Client: The target is a Gp13 family phage protein from an unclassified Mesorhizobium.

Target sequence: MSPEAVLPLLVQQGNYVWAGIDENGECFGLFGVDPVKGPGGHLGIVWMVTTDDIFKHRRDLLKLAPKWLDRLHKVRPLLGNHIDARNTTHIRWLRRMGFSFLRTHAEFGVEKRPFHEFARLR

Starting minibinder: MSRIEAFYERALRKAKTDNQREMVHRAYRMVVRSGKFHVISGLDREEFVAYLFDVLARREVPVIVL

Computed backbone of the complex, before any changes:
């Protein structure tokens, strides 16, 4: 089954976490959305963890991104999180996917490092 | 024993299905053996790894082969 056909089926089945696996069975990424419950019921916290192998799949992931984002927005109309400002490669990726960068937190987290808040509205 | 290994072993005990155990194991391999991994999250690295293992132990995770 092609990657373009699998992503919509996985989201349609109500799964909020999925894995990217290469042809050799090695996992290059885990991706998720955590729908916020209660008063923030329109927000989904997106997150990911990847190895460098994800860059081998850049074109396939860019092809999948519009349908994937559409399915994530069926979970929540607002998607967002925070990203380390030093992570310029993934910041460019988020911009390519249509995320806006909002506030910058100069001393974020326990290490007090700059983080950008990012979001995408449906 | 590192905290990452403790989170991993706790997640394996919590997992109920073969898919959950497999995904916990794959995540462990990614964060420990790959040597380098990149995270998008507002959690610090240790908090994110704990969250990741907990989520994987509690959910079925479909795979996409590229």
């Amino acid at each position: 089954m092609s990657p373009e056909a699998v992503l919509p089926l996985l989201v349609q089945q109500g799964n909020y976490v999925w894995a990217g696996i290469d042809e050799n069975g090695e996992c290059f990424g885990l991706f998720g959305v955590d729908p916020v419950k209660g008063p923030g019921g329109h927000l989904g916290i997106v997150w990911m963890v990847t190895t460098d192998d994800i860059f081998k799949h850049r074109r396939d992931l860019l092809k999948l991104a519009p349908k994937w984002l559409d399915r994530l927005h069926k979970v929540r109309p607002l998607l967002g999180n925070h990203i380390d400002a030093r992570n310029t490669t993934h910041i460019r990726w988020l911009r390519r996917m249509g995320f806006s960068f909002l506030r910058t937190h100069a001393e974020f987290g326990v290490e007090k490092r700059p983080f950008h808040e990012f979001a995408r509205l449906r | 024993m590192s905290r990452i290994e403790a989170f991993y072993e706790r997640a394996l005990r919590k997992a109920k299905t073969d898919n959950q155990r497999e995904m916990v194991h794959r995540a462990y391999r990614m964060v420990v053996r790959s040597g380098k991994f990149h995270v998008i999250s507002g959690l610090d690295r240790e908090e994110f790894v704990a969250y990741l293992f907990d989520v994987l132990a509690r959910r079925e995770v479909p795979v996409i082969v590229l």

Consultant: Every structure and every effect on binding discussed here is predicted by computation, not measured.

Client: What does I40R+L52E+V63H do?

Consultant: Binder Ile40 pairs its backbone with target Met48 and packs against Ile83, His90 and Phe118. Binder Leu52 rests on target Leu30 and Trp47, and Val63 on target Ile21. This design comes out far behind the start in the prediction, with no reliable placement on the target. Polar or charged groups probably suit these greasy patches poorly, though no single mutation can be blamed.

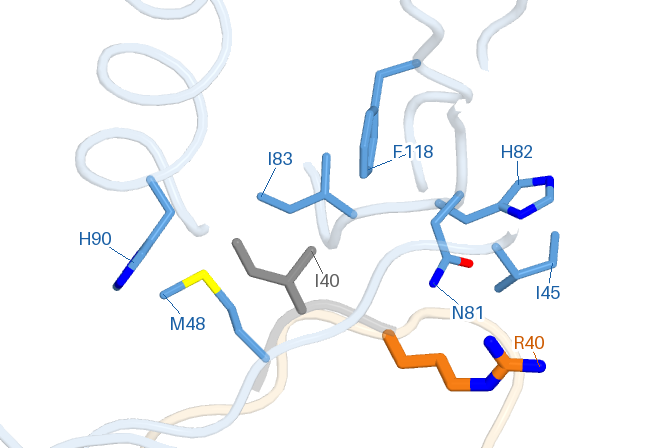
I40R, overlaid on the earlier pose near target Met48, Ile83, His90 and Phe118, with the old side chain gray, the new one orange and the target blue. Throughout, dashed lines are the polar contacts of just the one model drawn; the discussion ignores those that don't recur across predictions.

Client: And H38F alone?

Consultant: Binder His38 pairs its backbone with target Thr50, hydrogen-bonds to Asp52 and touches His90. The mutation is predicted to impair binding severely. Phe38 pairs with target Met48 instead, among Trp47, Ile83 and Leu94. The strand seems to slip out of register, perhaps because a purely nonpolar ring offers Asp52 no hydrogen bond.

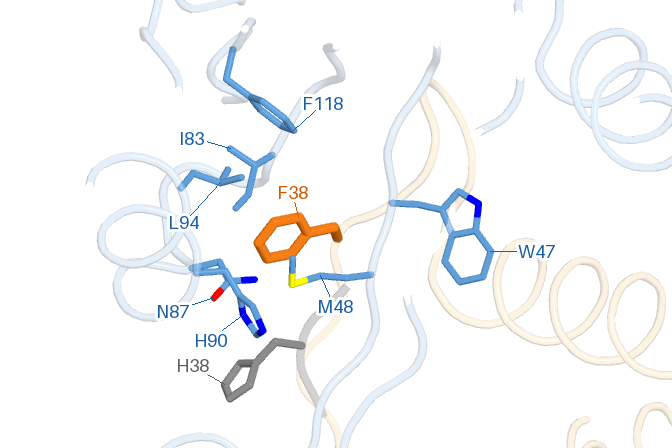
H38F, with the old binder overlaid on the new pose, near target Trp47, Met48, Ile83 and His90.

Client: How about R29Y+K36L+H38D?

Consultant: Binder Arg29 only grazes target Glu26, and Lys36 grazes Thr51 and Asp52, while His38 bonds to that same Asp52. Predicted affinity falls sharply, and no dependable pose emerges. Removing two positive charges and adding a negative one beside acidic target residues plausibly causes repulsion.

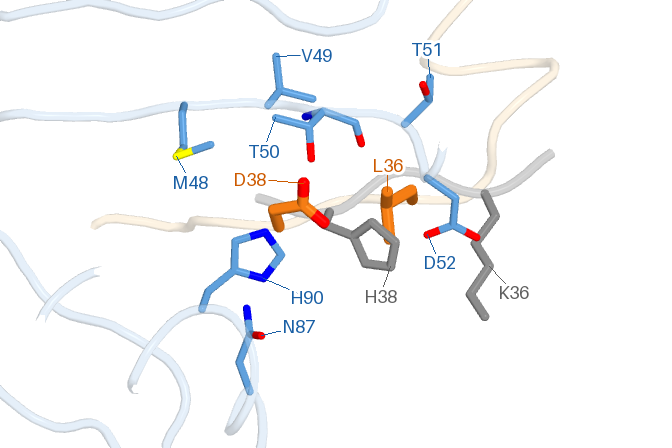
H38D and K36L, overlaid on the earlier pose near target Thr50, Thr51 and Asp52.

Client: What about F48H+I64T+V65P?

Consultant: Binder Phe48 lies on target Trp47 and Val49. Ile64 pairs its backbone with target Ala19 and Ile21, and Val65 skims residues 21 to 23. The combination is expected to hurt. His48 retains only Trp47, Thr64 loses the Ile21 pairing, and Pro65 makes no lasting contact. Proline, lacking a backbone NH, may disturb the strand, but the lost packing could matter too.

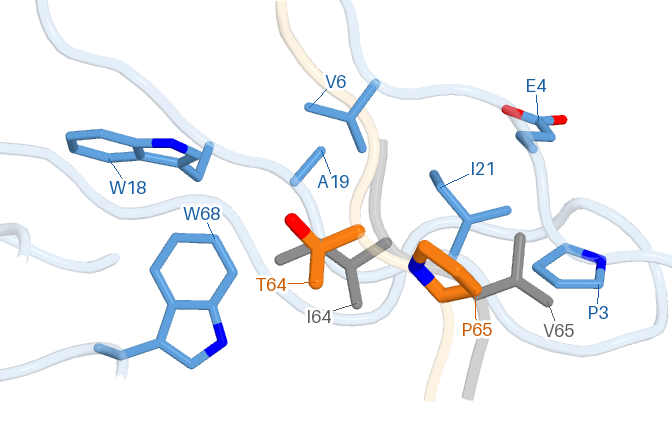
I64T and V65P beside target Ala19, Ile21 and Trp68.

Client: What happens with V65K?

Consultant: Binder Val65 has only glancing contact with target Ile21, Asp22 and Glu23. Lysine comes out ahead in the prediction, so this design becomes the template, the one later mutations build on. Lys65 merely brushes Ile21, while binder Ser41 gains a backbone bond to target His82. The nearby acids might favor a positive charge, but no salt bridge appears, and the contacts do not really explain the gain.

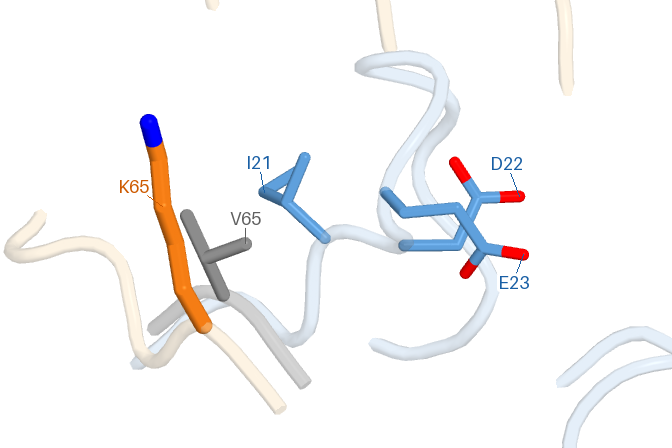
V65K beside target Ile21, Asp22 and Glu23.

Client: On that template, what about H38Y?

Consultant: Binder His38 bonds to target Thr50 and Asp52 and leans on His90. Predicted affinity holds level, and the template stays. Tyr38 preserves those contacts and adds packing on Thr51 and Asp52. Like histidine, and unlike phenylalanine, it can hydrogen-bond to Asp52, which probably explains why it is tolerated.

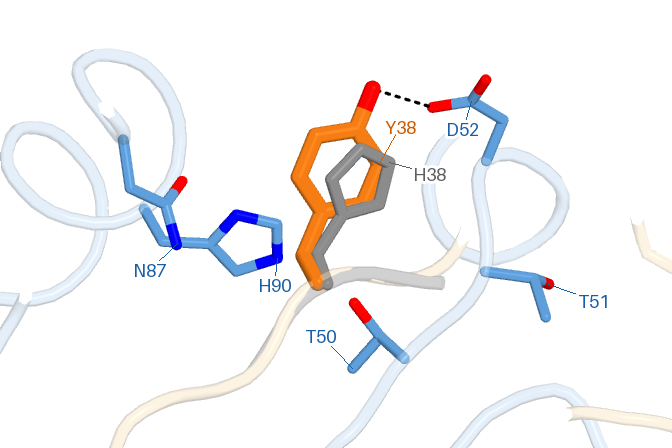
H38Y among target Thr50, Thr51, Asp52 and His90.

Client: How does R59I fare?

Consultant: Binder Arg59, in a loop, lightly touches target Asn15 and Tyr16. The change is predicted to impair binding. Ile59 packs on Asn15 and Val17, but binder Val55 loses target Val17 and Leu56 loses target Leu30. The branched side chain may crowd the neighboring helix away.

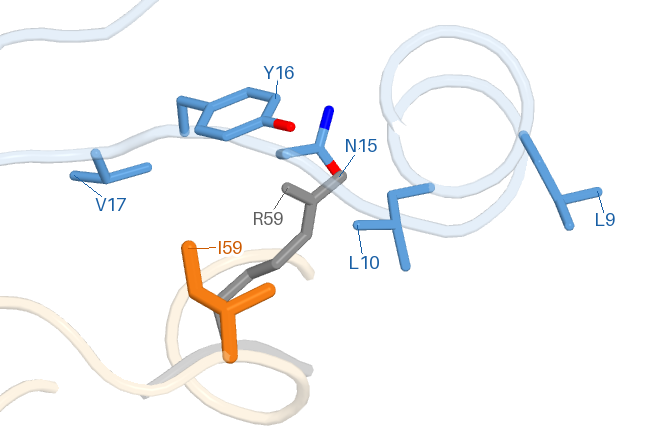
R59I near target Asn15, Tyr16 and Val17.

Client: And R59F?

Consultant: This replaces the same arginine at the fringe of target Asn15 and Tyr16. It comes out about even with the template and is not kept. Phe59 rests on Asn15 without costing other contacts, suggesting that isoleucine's trouble is its shape rather than the missing charge.

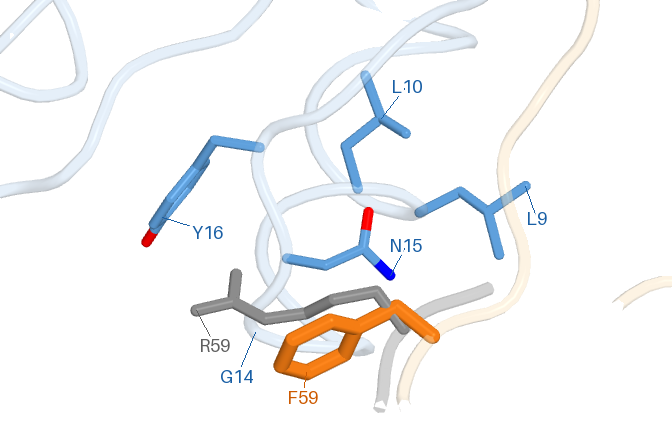
R59F near target Gly14, Asn15 and Tyr16.

Client: What does F48R do?

Consultant: Binder Phe48 covers target Trp47 and Val49. Arginine there is expected to hurt badly. It finds no stable contact, and hydrogen bonds from the binder to target Trp47, Asn81 and His82 disappear. This hydrophobic patch apparently gives a charged group nothing in return for leaving water.

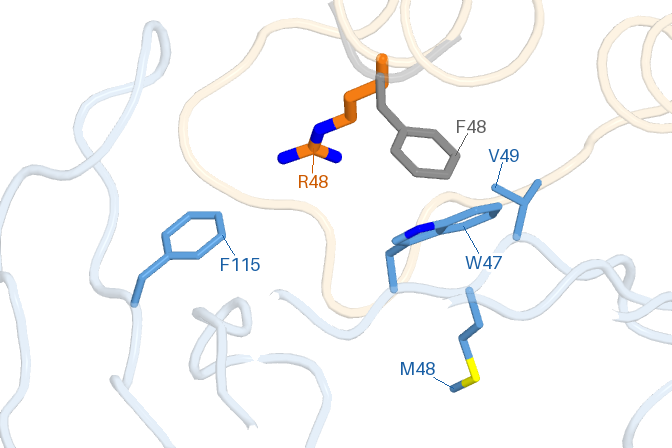
F48R beside target Trp47 and Val49.

Client: What about L66F?

Consultant: Leu66, the binder's terminal residue, sits against target Phe28, His57, Asp60 and Leu61. The prediction is essentially unchanged, so the template stands. Phe66 also reaches target Gly20 and Leu64 and pairs its backbone with Ile21. The pocket seems to have room for a ring, with losses elsewhere, including the bond to target His82, perhaps offsetting the gain.

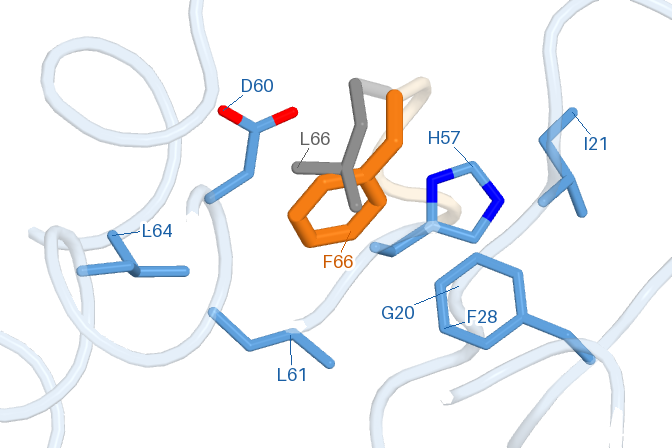
L66F among target Phe28, His57, Leu61 and Leu64.

Client: How about F48V+I64Y+K65I?

Consultant: Binder Phe48 packs on target Trp47 and Val49, Ile64 on target Trp18, Phe31 and Trp68, and Lys65 brushes target Ile21. The design lands far behind in the prediction. Val48 hardly reaches Val49, Tyr64 trades Phe31 for a hydrogen bond to target Arg71, and Ile65 stays peripheral. Leaving Trp47 uncovered is a plausible cause, but so is giving up the favorable lysine.

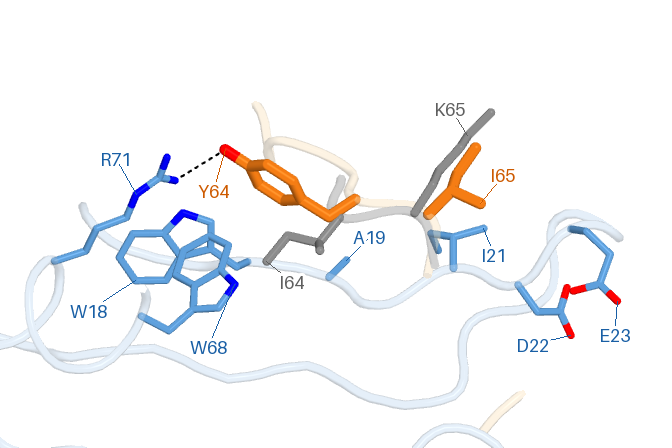
I64Y and K65I near target Trp18, Ile21, Trp68 and Arg71.

Client: And H38Q+L52F+I64D?

Consultant: Binder His38 bonds to target Asp52, Leu52 packs on target Leu30 and Trp47, and Ile64 lies among target aromatics while pairing with Ala19 and Ile21. Predicted affinity falls. Gln38 drops the Asp52 bond, and Phe52 adds target Val49. Asp64 forms a salt bridge with target Arg71 but gives up Trp18, Phe31 and the Ala19 pairing. The new charge pair probably cannot repay the combined losses.

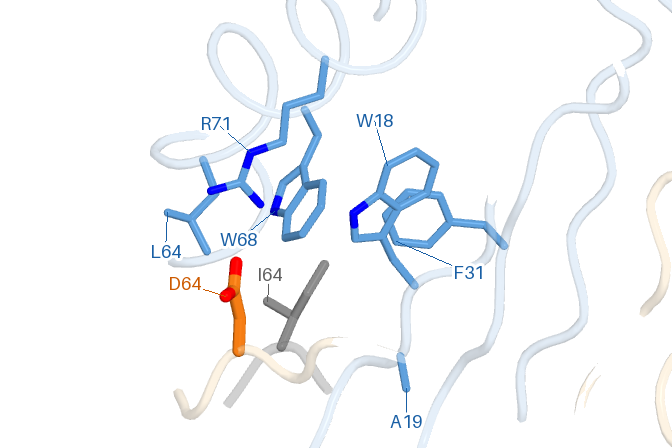
I64D near target Trp18, Phe31, Trp68 and Arg71.

Client: What comes of K36R+G42M+L66F?

Consultant: Binder Lys36 skims target Thr51 and Asp52, Gly42 makes a backbone bond to target Asn81, and Leu66 occupies the pocket by target Phe28. The set is expected neither to help nor to hurt, and is left aside. Arg36 forms a salt bridge with Asp52, Met42 adds target Ile45 and Phe108, and Phe66 again extends its packing. Contacts with target His82 and Phe31 vanish, possibly canceling those additions.

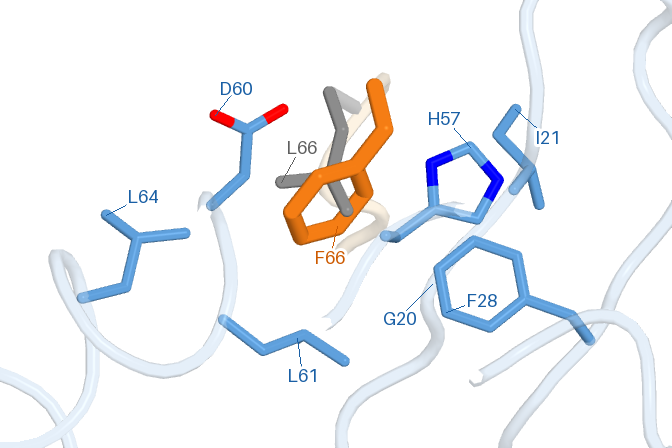
L66F beside target Gly20, Phe28, Leu61 and Leu64.

Client: What about H38Y+P62E+L66F?

Consultant: Binder His38 bonds to target Thr50 and Asp52, and Leu66 packs by target Phe28. Pro62 touches target Asn15 and Trp18 and pairs with Ala19. Together the mutations are predicted to improve binding, and all three enter the template.

Glu62 pairs its backbone with both Val17 and Ala19 of the target, hydrogen-bonds to Trp18 and forms a salt bridge with Arg71. Tyr38 and Phe66 settle much as before, and binder Arg59 gains a salt bridge with target Asp34. Replacing proline frees a backbone NH, which may extend the strand pairing. The other two mutations are neutral individually, but P62E never appears alone, so the credit belongs to the set.

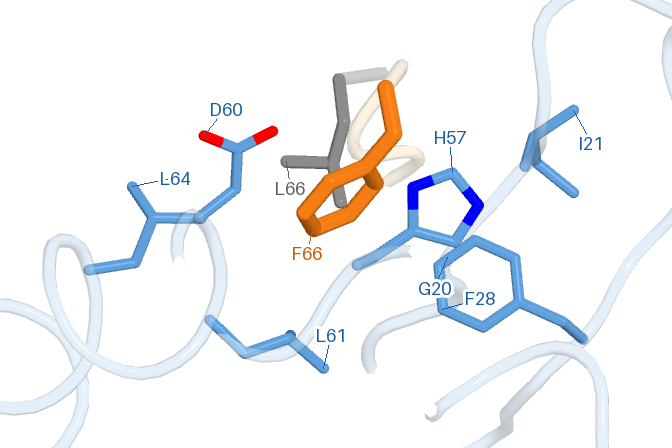
L66F against target Ile21, Phe28, His57 and Leu61.

Client: From there, what does F48L do?

Consultant: Binder Phe48 still spans target Trp47 and Val49. Leucine comes out behind in the prediction. It keeps Val49 but loses Trp47, so being hydrophobic is apparently insufficient without the reach to cover both.

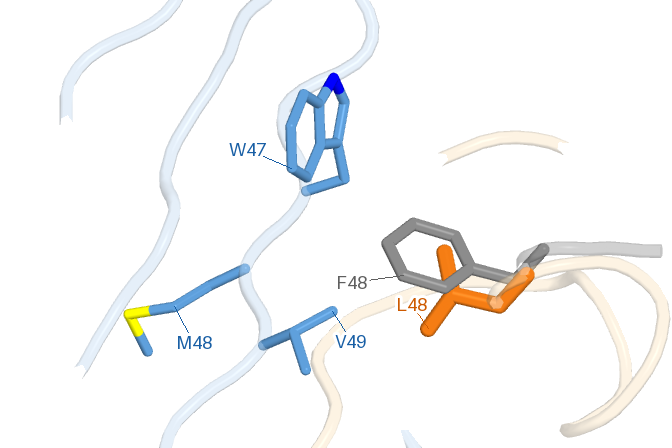
F48L beside target Trp47 and Val49.

Client: And I40F+F48K+L52F?

Consultant: Binder Ile40 pairs with target Met48 and nestles against Ile83, His90 and Phe118. Binder Phe48 and Leu52 both touch target Trp47. A steep fall in affinity is predicted. Phe40 loses the backbone pairing, Lys48 holds no consistent contact, and Phe52 moves off Trp47. The lysine echoes the arginine result, though an oversized ring at 40 may also pry the strands apart.

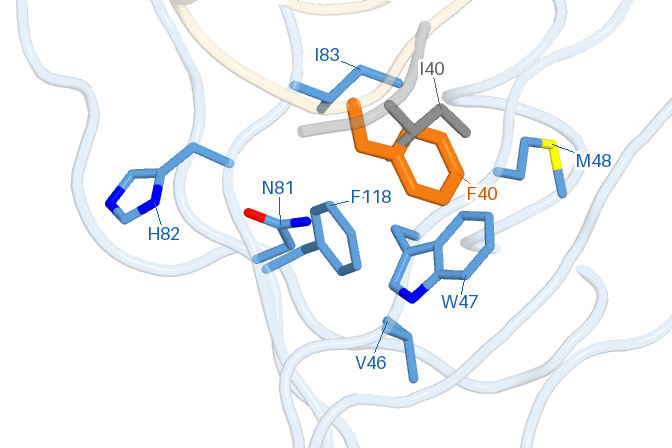
I40F among target Trp47, Met48, Ile83 and Phe118.

Client: How does R26K+I40V+F48M fare?

Consultant: Binder Arg26 packs on target Ile21 and bonds to the Gly25 backbone. Ile40 fills the pocket by target Ile83, and Phe48 covers target Trp47 and Val49. Predicted affinity rises, making this the new template. All three replacements keep their predecessors' partners, and binder Val55 regains target Val17, although a few contacts elsewhere lapse. Slimmer side chains may let the surfaces settle together, with methionine long enough to reach Trp47. The contacts do not reveal which mutation matters.

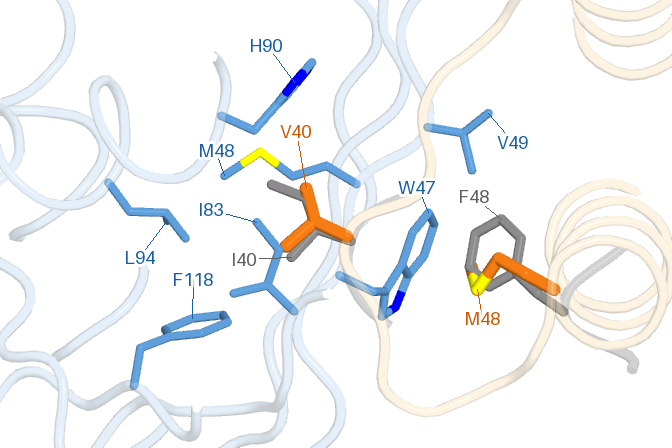
I40V and F48M near target Trp47, Val49, Ile83 and Phe118.

Client: What about L56F?

Consultant: Binder Leu56 rests on target Leu30. Phenylalanine is expected to hurt greatly. It keeps Leu30 and adds target Val17, but binder Val55 loses both Val17 and Trp47, and Arg59 loses its bond to target Asn15. The ring probably displaces its neighbors.

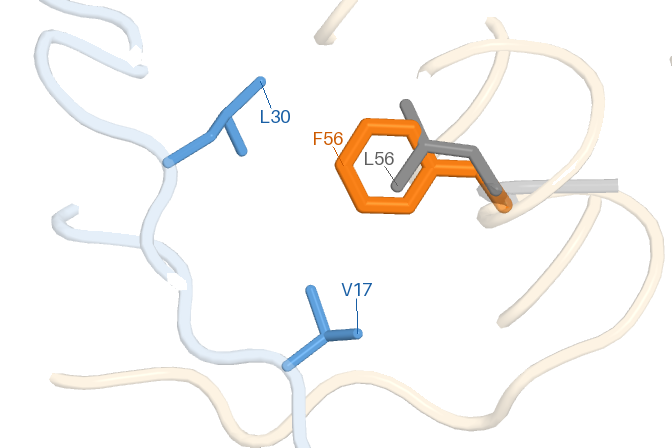
L56F beside target Val17 and Leu30.

Client: Which design is best overall?

Consultant: The one carrying R26K+H38Y+I40V+F48M+P62E+V65K+L66F. It comes out far ahead of the start in the prediction, with a confidently modelled interface.

Its sequence: MSRIEAFYERALRKAKTDNQREMVHKAYRMVVRSGKFYVVSGLDREEMVAYLFDVLARREVEVIKF

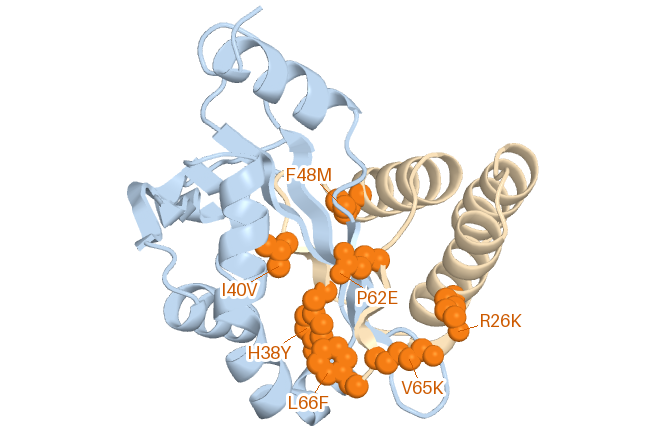
The final complex, with the target pale blue, the binder pale orange and side chains that differ from the start as orange spheres.

Client: So what does this target want from a binder?

Consultant: The predictions favor two paired strands with a closely fitted hydrophobic helix between them. Binder positions 38 and 40 pair with target Thr50 and Met48. Position 38 suits histidine or tyrosine, which can hydrogen-bond to target Asp52, and 40 suits valine or isoleucine.

Binder positions 62 and 64 pair with target Val17, Ala19 and Ile21. The favored arrangement has glutamate at 62 reaching target Arg71, isoleucine at 64, lysine at 65, and leucine or phenylalanine at 66.

On the helix, binder position 48 needs phenylalanine or methionine to span target Trp47 and Val49, while leucines at 52 and 56 cover target Leu30.

The predictions argue against charged or short side chains at 48, phenylalanine at 38 or 56, and isoleucine at 59. Less certainly, since these appear only in combinations, they disfavor charges at 40, 52 and 64, aspartate at 38 and proline at 65. An added contact is expected to be worth little if it costs strand pairing or a neighbor's packing.